The target is a RAMA domain-containing protein from Streptomycetaceae.

Target sequence: MTVDDVTHTQITLLARAWDVTPGEAVRRLVDHFQHPSPAAAPSAPASNRVAVHAIYDGVHIPGLYDPATQALTITEGPAAGTYRTPSGAASAVLQALKPHVKPNRNGWGFWALDDSGELLQTLRRR

Starting binder: SRHIKKKDLKEILAFTQKIMKDVPDLDPDDKKFLKNFVKNMKDLDSEEDYKQLQQNVKDLDLIPGIEDQIKKLKKLVKDALDKA

Predicted structure:
């Protein structure tokens, strides 16, 4: 991978601050982007992300919804990971918990807000 | 109450494709849901598939901005299931 001198310097300084290799610093930045945390703010992991959950087949599945990107991070369980959309995250839960069923759910009605119990759709852009 | 008749499935597919054509700015997440909705109706093999379809019919109400088209789609699907 080729980067310009300014970018290379920035990565090197970040790596020193984190006491890791430049490659690990890049890996952490990529992981951070793929698991959208509001890292631009020095606040806790939930500063811009909204705590959500789903209950499927009696299983409680916790997650964090990012209103800026519409990404949803499942924080625990076999479907843990970051998904580009709420429906993608819902499909991952269905596939993990009932692999014999053809997964399809509209994620905007699968996930609920932890603080109100309302559907994630209430935060839907547009 | 096992298999949707082929004629009814073709009508549902055609109407769903018309929605996606007529609403080109449909949210990609909703478009993917609609495509899978029709795909899964072709192959209702188990009681669990029927339960998921019933939930998916309810999920159609979540698609914003096309309430009239969704109402008609739901009617087509419910009528097809009643005849199956």
């Amino acid at each position: 991978m080729t980067v310009d001198d300014v970018t290379h310097t920035q990565i090197t300084l970040l790596a020193r601050a984190w006491d890791v290799t430049p490659g690990e610093a890049v890996r952490r930045l990529v992981d951070h982007f793929q698991h959208p945390s509001p890292a631009a703010a020095p606040s806790a992991p939930a500063s811009n992300r909204v705590a959500v959950h789903a209950i499927y087949d009696g299983v409680h599945i916790p997650g964090l919804y990012d209103p800026a990107t519409q990404a949803l991070t499942i924080t625990e369980g076999p479907a843990a990971g970051t998904y580009r959309t709420p429906s993608g995250a819902a499909s991952a839960v269905l596939q993990a918990l009932k692999p014999h069923v053809k997964p399809n759910r509209n994620g905007w009605g699968f996930w609920a807000l932890d603080d109100s119990g309302e559907l994630l759709q209430t935060l839907r852009r547009r | 109450s096992r298999h949707i008749k082929k004629k009814d499935l073709k009508e549902i597919l055609a109407f769903t494709q018309k929605i996606m054509k007529d609403v080109p700015d449909l949210d990609p997440d909703d478009k993917k849901f609609l495509k899978n909705f029709v795909k899964n109706m072709k192959d209702l093999d188990s009681e669990e598939d029927y339960k998921q379809l019933q939930q998916n019919v309810k999920d159609l109400d979540l698609i914003p901005g096309i309430e009239d088209q969704i109402k008609k789609l739901k009617k087509l699907v419910k009528d097809a299931l009643d005849k199956a």

Every structure and effect described here comes from a computational prediction of the complex, and none has been measured.

The first variant combines F33L, D49Q and Q52R, and the calculation strongly disfavors it. No reliable pose emerges, so only the old contacts can guide us. The binder's F33 lies against the target's N104, R105 and N106, D49 pairs with K102, and Q52 rests on V101. Shrinking the ring, removing an acid and adding a positive charge near this basic loop could each contribute.

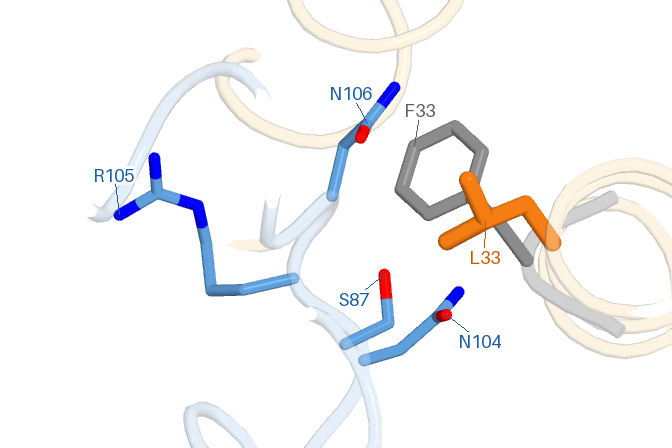
F33L beside target S87, N104, R105 and N106, with the old side chain gray, the new one orange and target residues blue. The close-ups each come from a single predicted structure, whose polar contacts are dashed; only those that persist from model to model count as bonds in the text.

A14D with K32G is favored by the calculation, and this becomes the working design. Neither position, in helices 1 and 2 respectively, touches the target consistently before or after, so their contacts do not explain the gain. Both edits make the binder more negative, which may suit a site rich in lysine and arginine.

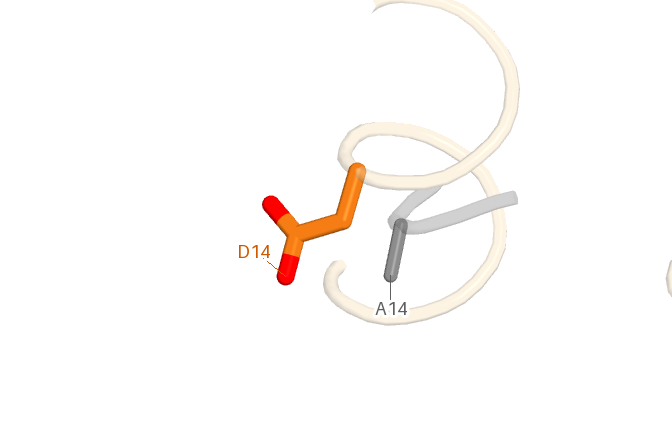
A14D, with no target residue near enough to draw.

The combination of D30E, F33Y and N56S is strongly disfavored. Surprisingly little changes: E30 keeps its bonds to the target's N106 and R124 and now reaches W108, Y33 occupies the phenylalanine's site, and S56 bonds to the target's N104 backbone as N56 does. The binder's Q52 loses its own hydrogen bond to that backbone, but the contacts hardly account for so large a drop.

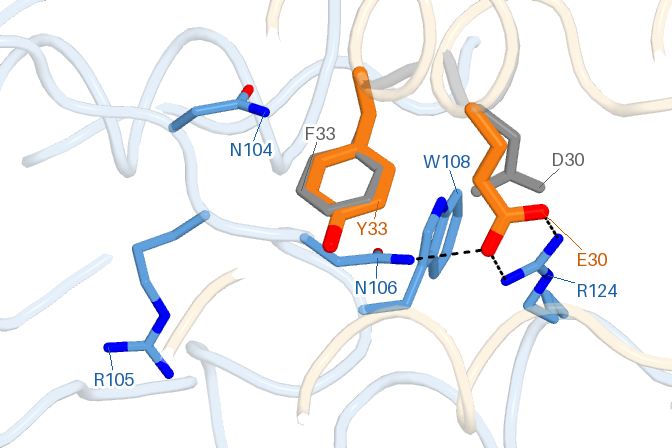
F33Y and D30E with target N104, R105, N106, W108 and R124.

Pairing E48R with D49V in helix 3 is also heavily disfavored. R48 still lies on the target's V101 but brings a positive charge close to K98, while valine gives up D49's salt bridge to K102. The binder's D45 also loses its bridge to that lysine, though D43 gains one. Removing two acids beside target lysines probably spoils the charge match.

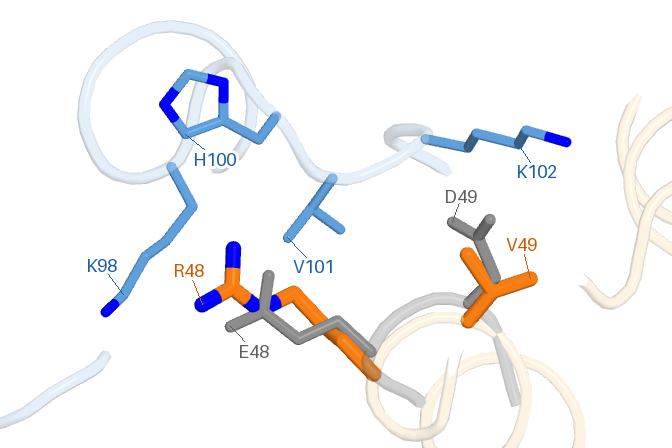
E48R and D49V with target K98, H100, V101 and K102.

The calculation disfavors E48D with Q55H. Aspartate keeps the charge but is a carbon shorter, and only grazes the target's V101. H55 sits against the target's R105 as the glutamine does, while the binder's D59 no longer nestles against that arginine and Q52 loses its bond to N104. Reach at position 48 may matter, although the histidine could share the blame.

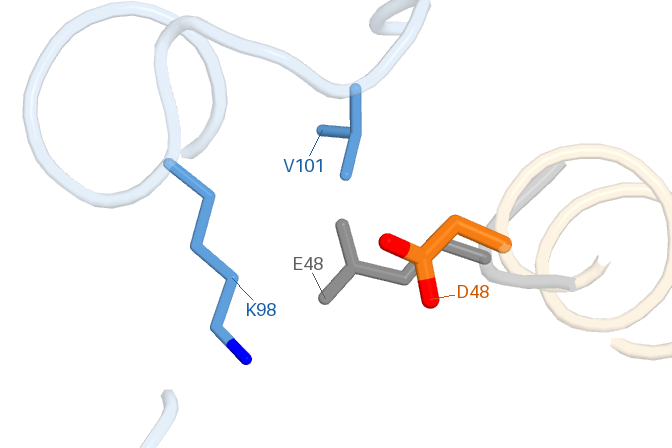
E48D with target K98 and V101.

D45E, D49Y and L62M together are strongly disfavored, and the model cannot place the binder with confidence. In the working design, D45 and D49 both pair with the target's K102, and L62 sits against N106, G109 and Q121. The edits thus disturb both ends of the interface, and I cannot separate their effects.

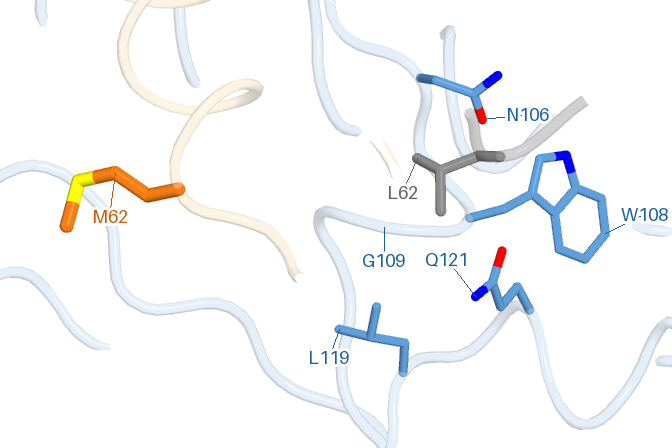
L62M, laid onto the earlier design's pose, with target N106, W108, G109, L119 and Q121.

A variant carrying F37Y and L62I is disfavored. Position 37 only skims the target's N104 with either ring. Isoleucine at 62 keeps contact with the target's N106 and G109 and adds W108, but loses Q121 and the backbone hydrogen bond to R124. The binder's D27 also lets go of R124, and Q52 of N104. Branching closer to the backbone may seat the end of helix 3 less well.

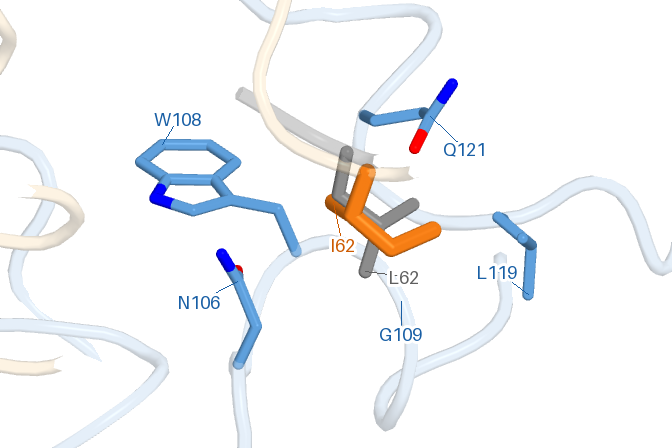
L62I with target N106, W108, G109, L119 and Q121.

With F33H, N36G and D43Q, all in helix 2, the variant is strongly disfavored. The smaller, more polar ring at 33 no longer lies against the target's R105, glycine leaves little to touch N104, and Q43 loses the backbone hydrogen bond to K102. The binder's D30 and D45 also lose their bonds to N106 and K102 respectively, suggesting a looser fit all along the helix.

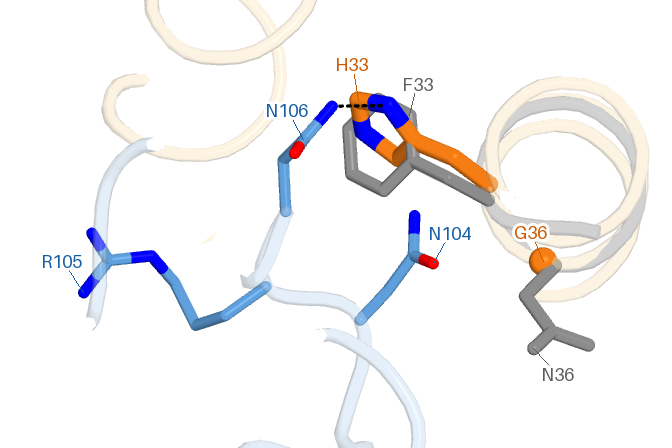
F33H and N36G with target N104, R105 and N106.

D45E with N56D is neither favored nor disfavored, and the working design stays as it is. E45 drifts from the target's K102, but the binder's D43 takes over the salt bridge. D56 stays against the target's N104 without bonding to its backbone, and D30 loses its bond to N106. These hydrogen bonds seem dispensable here, perhaps because the added negative charge compensates.

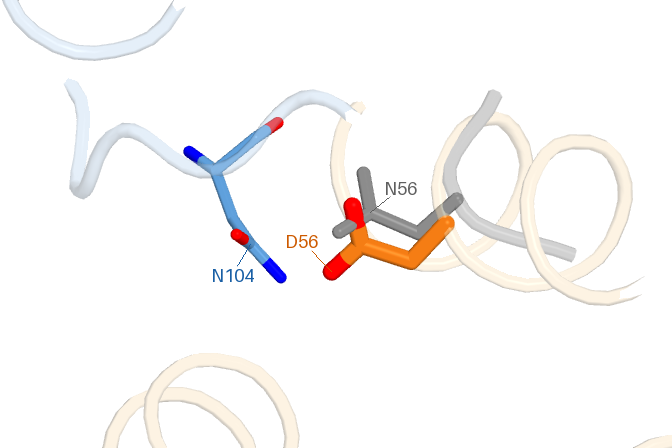
N56D with target N104.

The calculation strongly disfavors F33M with E48R. Methionine covers the same target loop and reaches S87, but the backbone hydrogen bond to N104 disappears. R48 makes only glancing contact with the target's H100 and V101, and the binder's D45 again loses K102. A flexible chain may replace a flat ring poorly, though E48R has already appeared in a large drop without it.

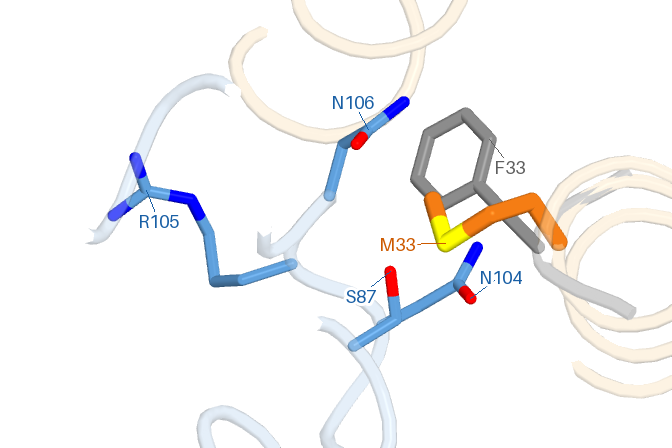
F33M with target S87, N104, R105 and N106.

Q69E, V77A and K83R, all in helix 4, are favored as a set and join the working design. None has a lasting contact with the target. Elsewhere, the binder's D49 settles against the target's K102 and bonds to its backbone, while D43 gives up a hydrogen bond to that residue. The benefit looks indirect, perhaps through helix arrangement or the extra negative charge, and no single edit can be credited.

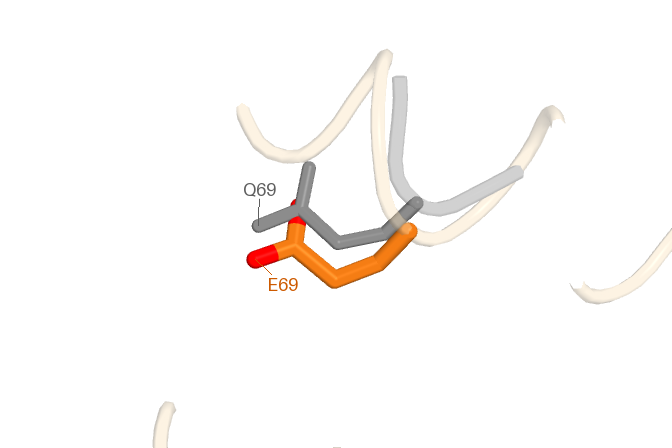
Q69E, with no target residue within drawing range.

D29E, F33N and N56V come out strongly disfavored. The binder's D29 anchors helix 2 through hydrogen bonds to the target's T85, S87 and W108, and the longer glutamate loses the one to T85. N33 bonds to S87 but abandons the target's N104 and R105, and valine at 56 has no polar group to offer the N104 backbone. Much of the hold on this loop is gone.

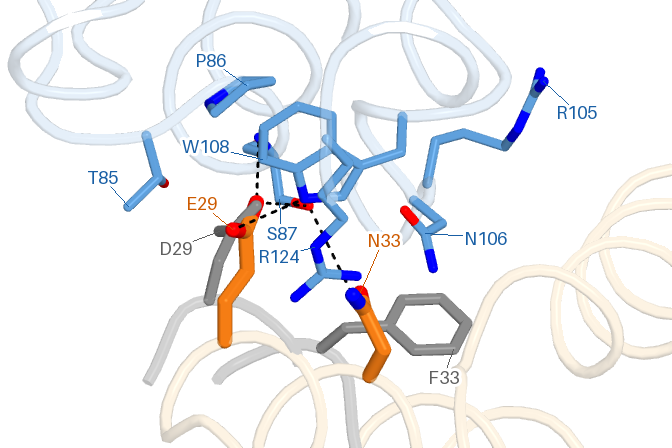
D29E and F33N with target T85, P86, S87, R105, N106, W108 and R124.

D29H paired with Q52N is likewise strongly disfavored. Histidine keeps a hydrogen bond to the target's S87 side chain, but loses those to T85, W108 and the S87 backbone. N52 actually gains bonds to the target's K102 and R105, while the binder's D59 loses its salt bridge to R105. Apparently the new hydrogen bonds do not make up for the acidic contacts lost.

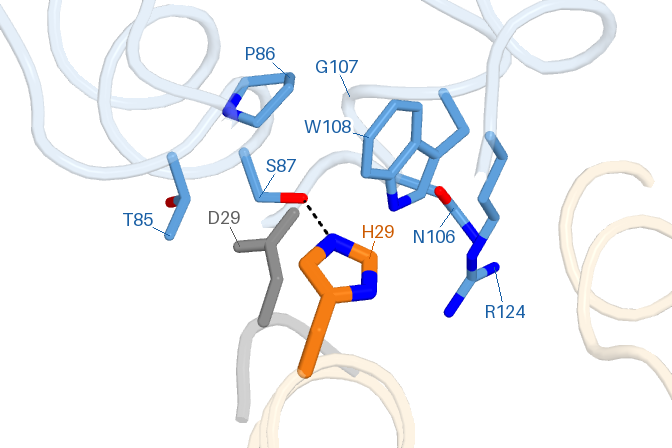
D29H with target T85, P86, S87, N106, W108 and R124.

When F33L accompanies Q52N, the calculation again disfavors the variant by a wide margin. Leucine touches the target's S87, N104 and N106 but misses R105, and N52 bonds to the backbone of K102 instead of N104. The binder's D29, D30 and D45 each lose a polar contact too. Greasiness alone may not suffice at 33, although Q52N is shared with the previous variant and remains a suspect.

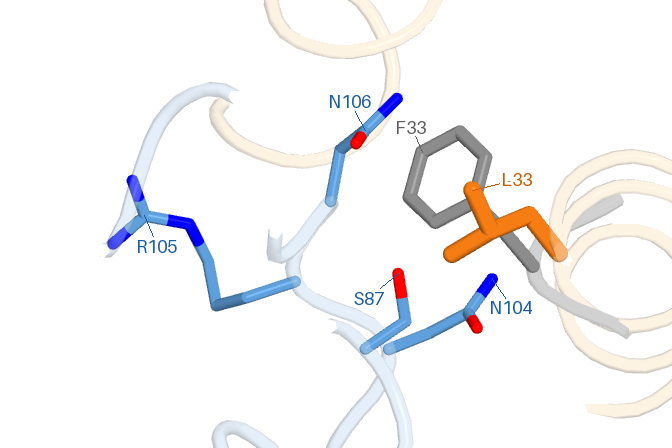
F33L with target S87, N104, R105 and N106.

The set D29I, D59E and L62M is heavily disfavored. Isoleucine lies against the target's T85, P86 and W108 but cannot accept the hydrogen bonds that aspartate does. E59 keeps the salt bridge to the target's R105 yet loses N106, and M62 also leaves N106 while reaching L119. New nonpolar contacts seem a poor trade for the polar network and the grip around N106.

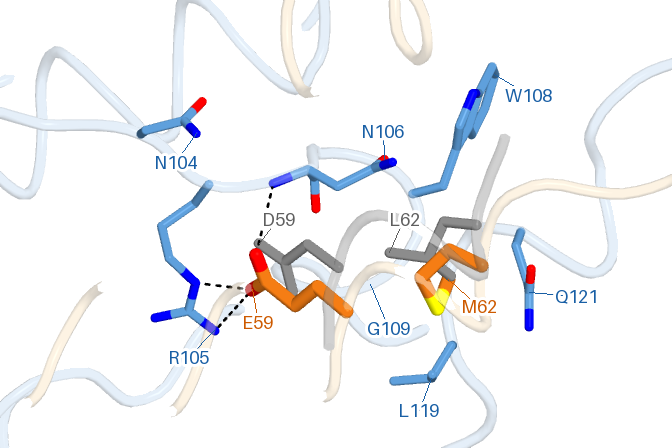
L62M and D59E with target R105, N106, W108, G109, L119 and Q121.

D30Q with D45A is strongly disfavored, leaving no dependable model of the complex. In the working design, D30 links the target's N106 and R124, and D45 pairs with K102. Neither replacement is charged, so the likeliest cost is the loss of salt bridges at opposite ends of the site.

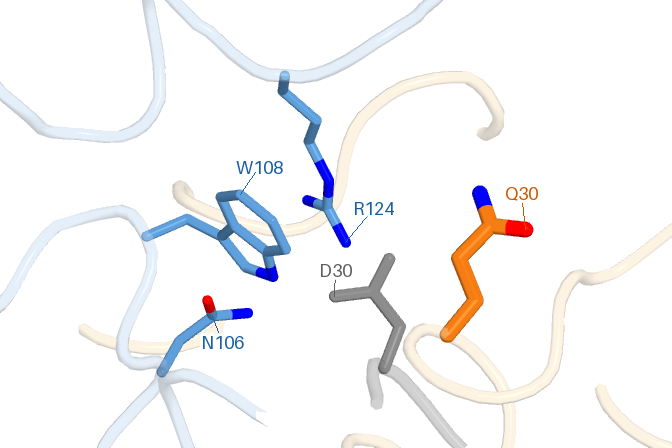
D30Q, superimposed on the earlier design's pose, with target N106, W108 and R124.

The calculation disfavors D43E, D45Y and N56V together. E43 stays against the target's K102, but tyrosine at 45 loses the salt bridge and finds no steady partner. V56 touches the target's N104 without a hydrogen bond. Since the D45E and N56D variant tolerates losing both interactions, the lost negative charge or valine's poor fit may be what differs here.

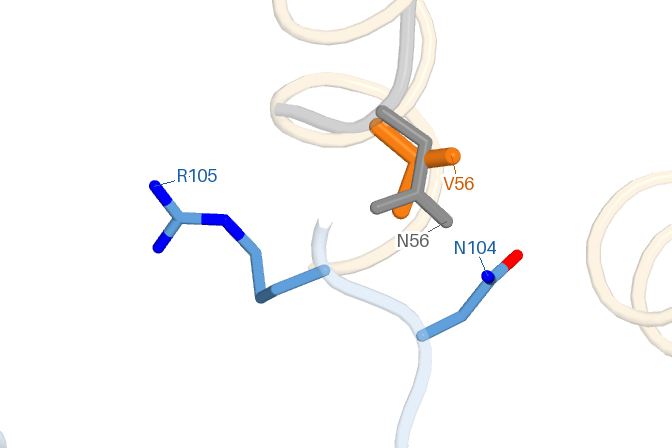
N56V with target N104 and R105.

N56H and D59Q together are strongly disfavored. H56 preserves the bond to the target's N104 backbone, and Q59 still lies on R105 and bonds to the N106 backbone, but it cannot form the salt bridge to R105. The binder's D30, D45 and D49 also lose polar contacts. This points to the charge at 59, with the bulkier histidine a possible contributor.

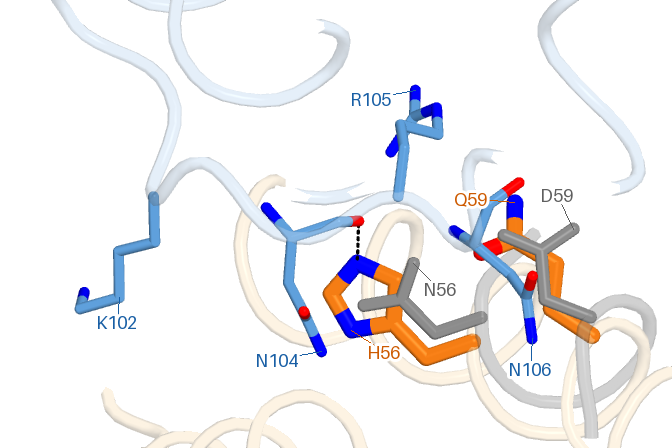
D59Q and N56H with target K102, N104, R105 and N106.

N40G with D59K is also disfavored by a large margin. Glycine loses N40's hydrogen bond to the target's K102 backbone. Lysine at 59 leaves the target's R105 and just brushes N106 and G109, as one would expect from like charges repelling. The binder's F33 also comes away from N104, suggesting that the disturbance spreads to the middle of the interface.

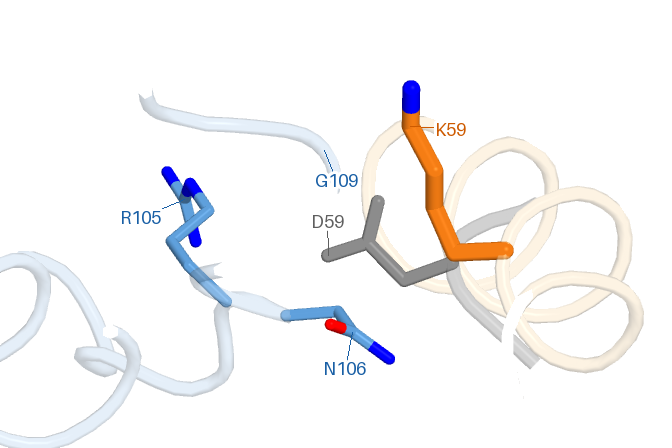
D59K with target R105, N106 and G109.

The best design overall carries A14D, K32G, Q69E, V77A and K83R. The calculation strongly favors it over the start and predicts its interface with confidence.

Final binder: SRHIKKKDLKEILDFTQKIMKDVPDLDPDDKGFLKNFVKNMKDLDSEEDYKQLQQNVKDLDLIPGIEDEIKKLKKLAKDALDRA

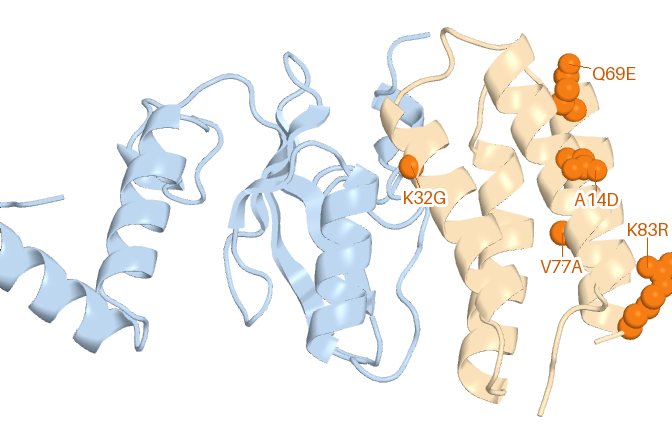
The final complex, with the target pale blue, the binder pale orange and side chains that differ from the start as orange spheres.

What the predictions favor against this target is an acidic face on binder helices 2 and 3, laid along the target loop from H100 to G109. A short carboxylate at binder position 29 accepts hydrogen bonds from the target's T85, S87 and W108. The binder's D27 and D30 meet R124, D59 meets R105 and N106, and D45 and D49 meet K102, though D45 can become glutamate in at least one combination. The binder's E48 has the length to reach H100 and V101.

Among these charges, the predictions favor phenylalanine at binder position 33, spanning the target's N104 to N106, and leucine at 62, against N106, W108, G109 and Q121. Amides at binder positions 40, 52 and 56 bond to the loop's exposed backbone, with aspartate tolerated at 56 alongside D45E.

The things to avoid are positive charges at 48 or 59, loss of the interface acids, and reshaping of 29, 33 or 62, where even conservative replacements appear only in disfavored variants. Every variant combines edits, so these preferences are inferences. Both predicted gains come from positions without steady target contact and make the binder more negative, so the calculation favors keeping the contact face intact and tuning the scaffold around it.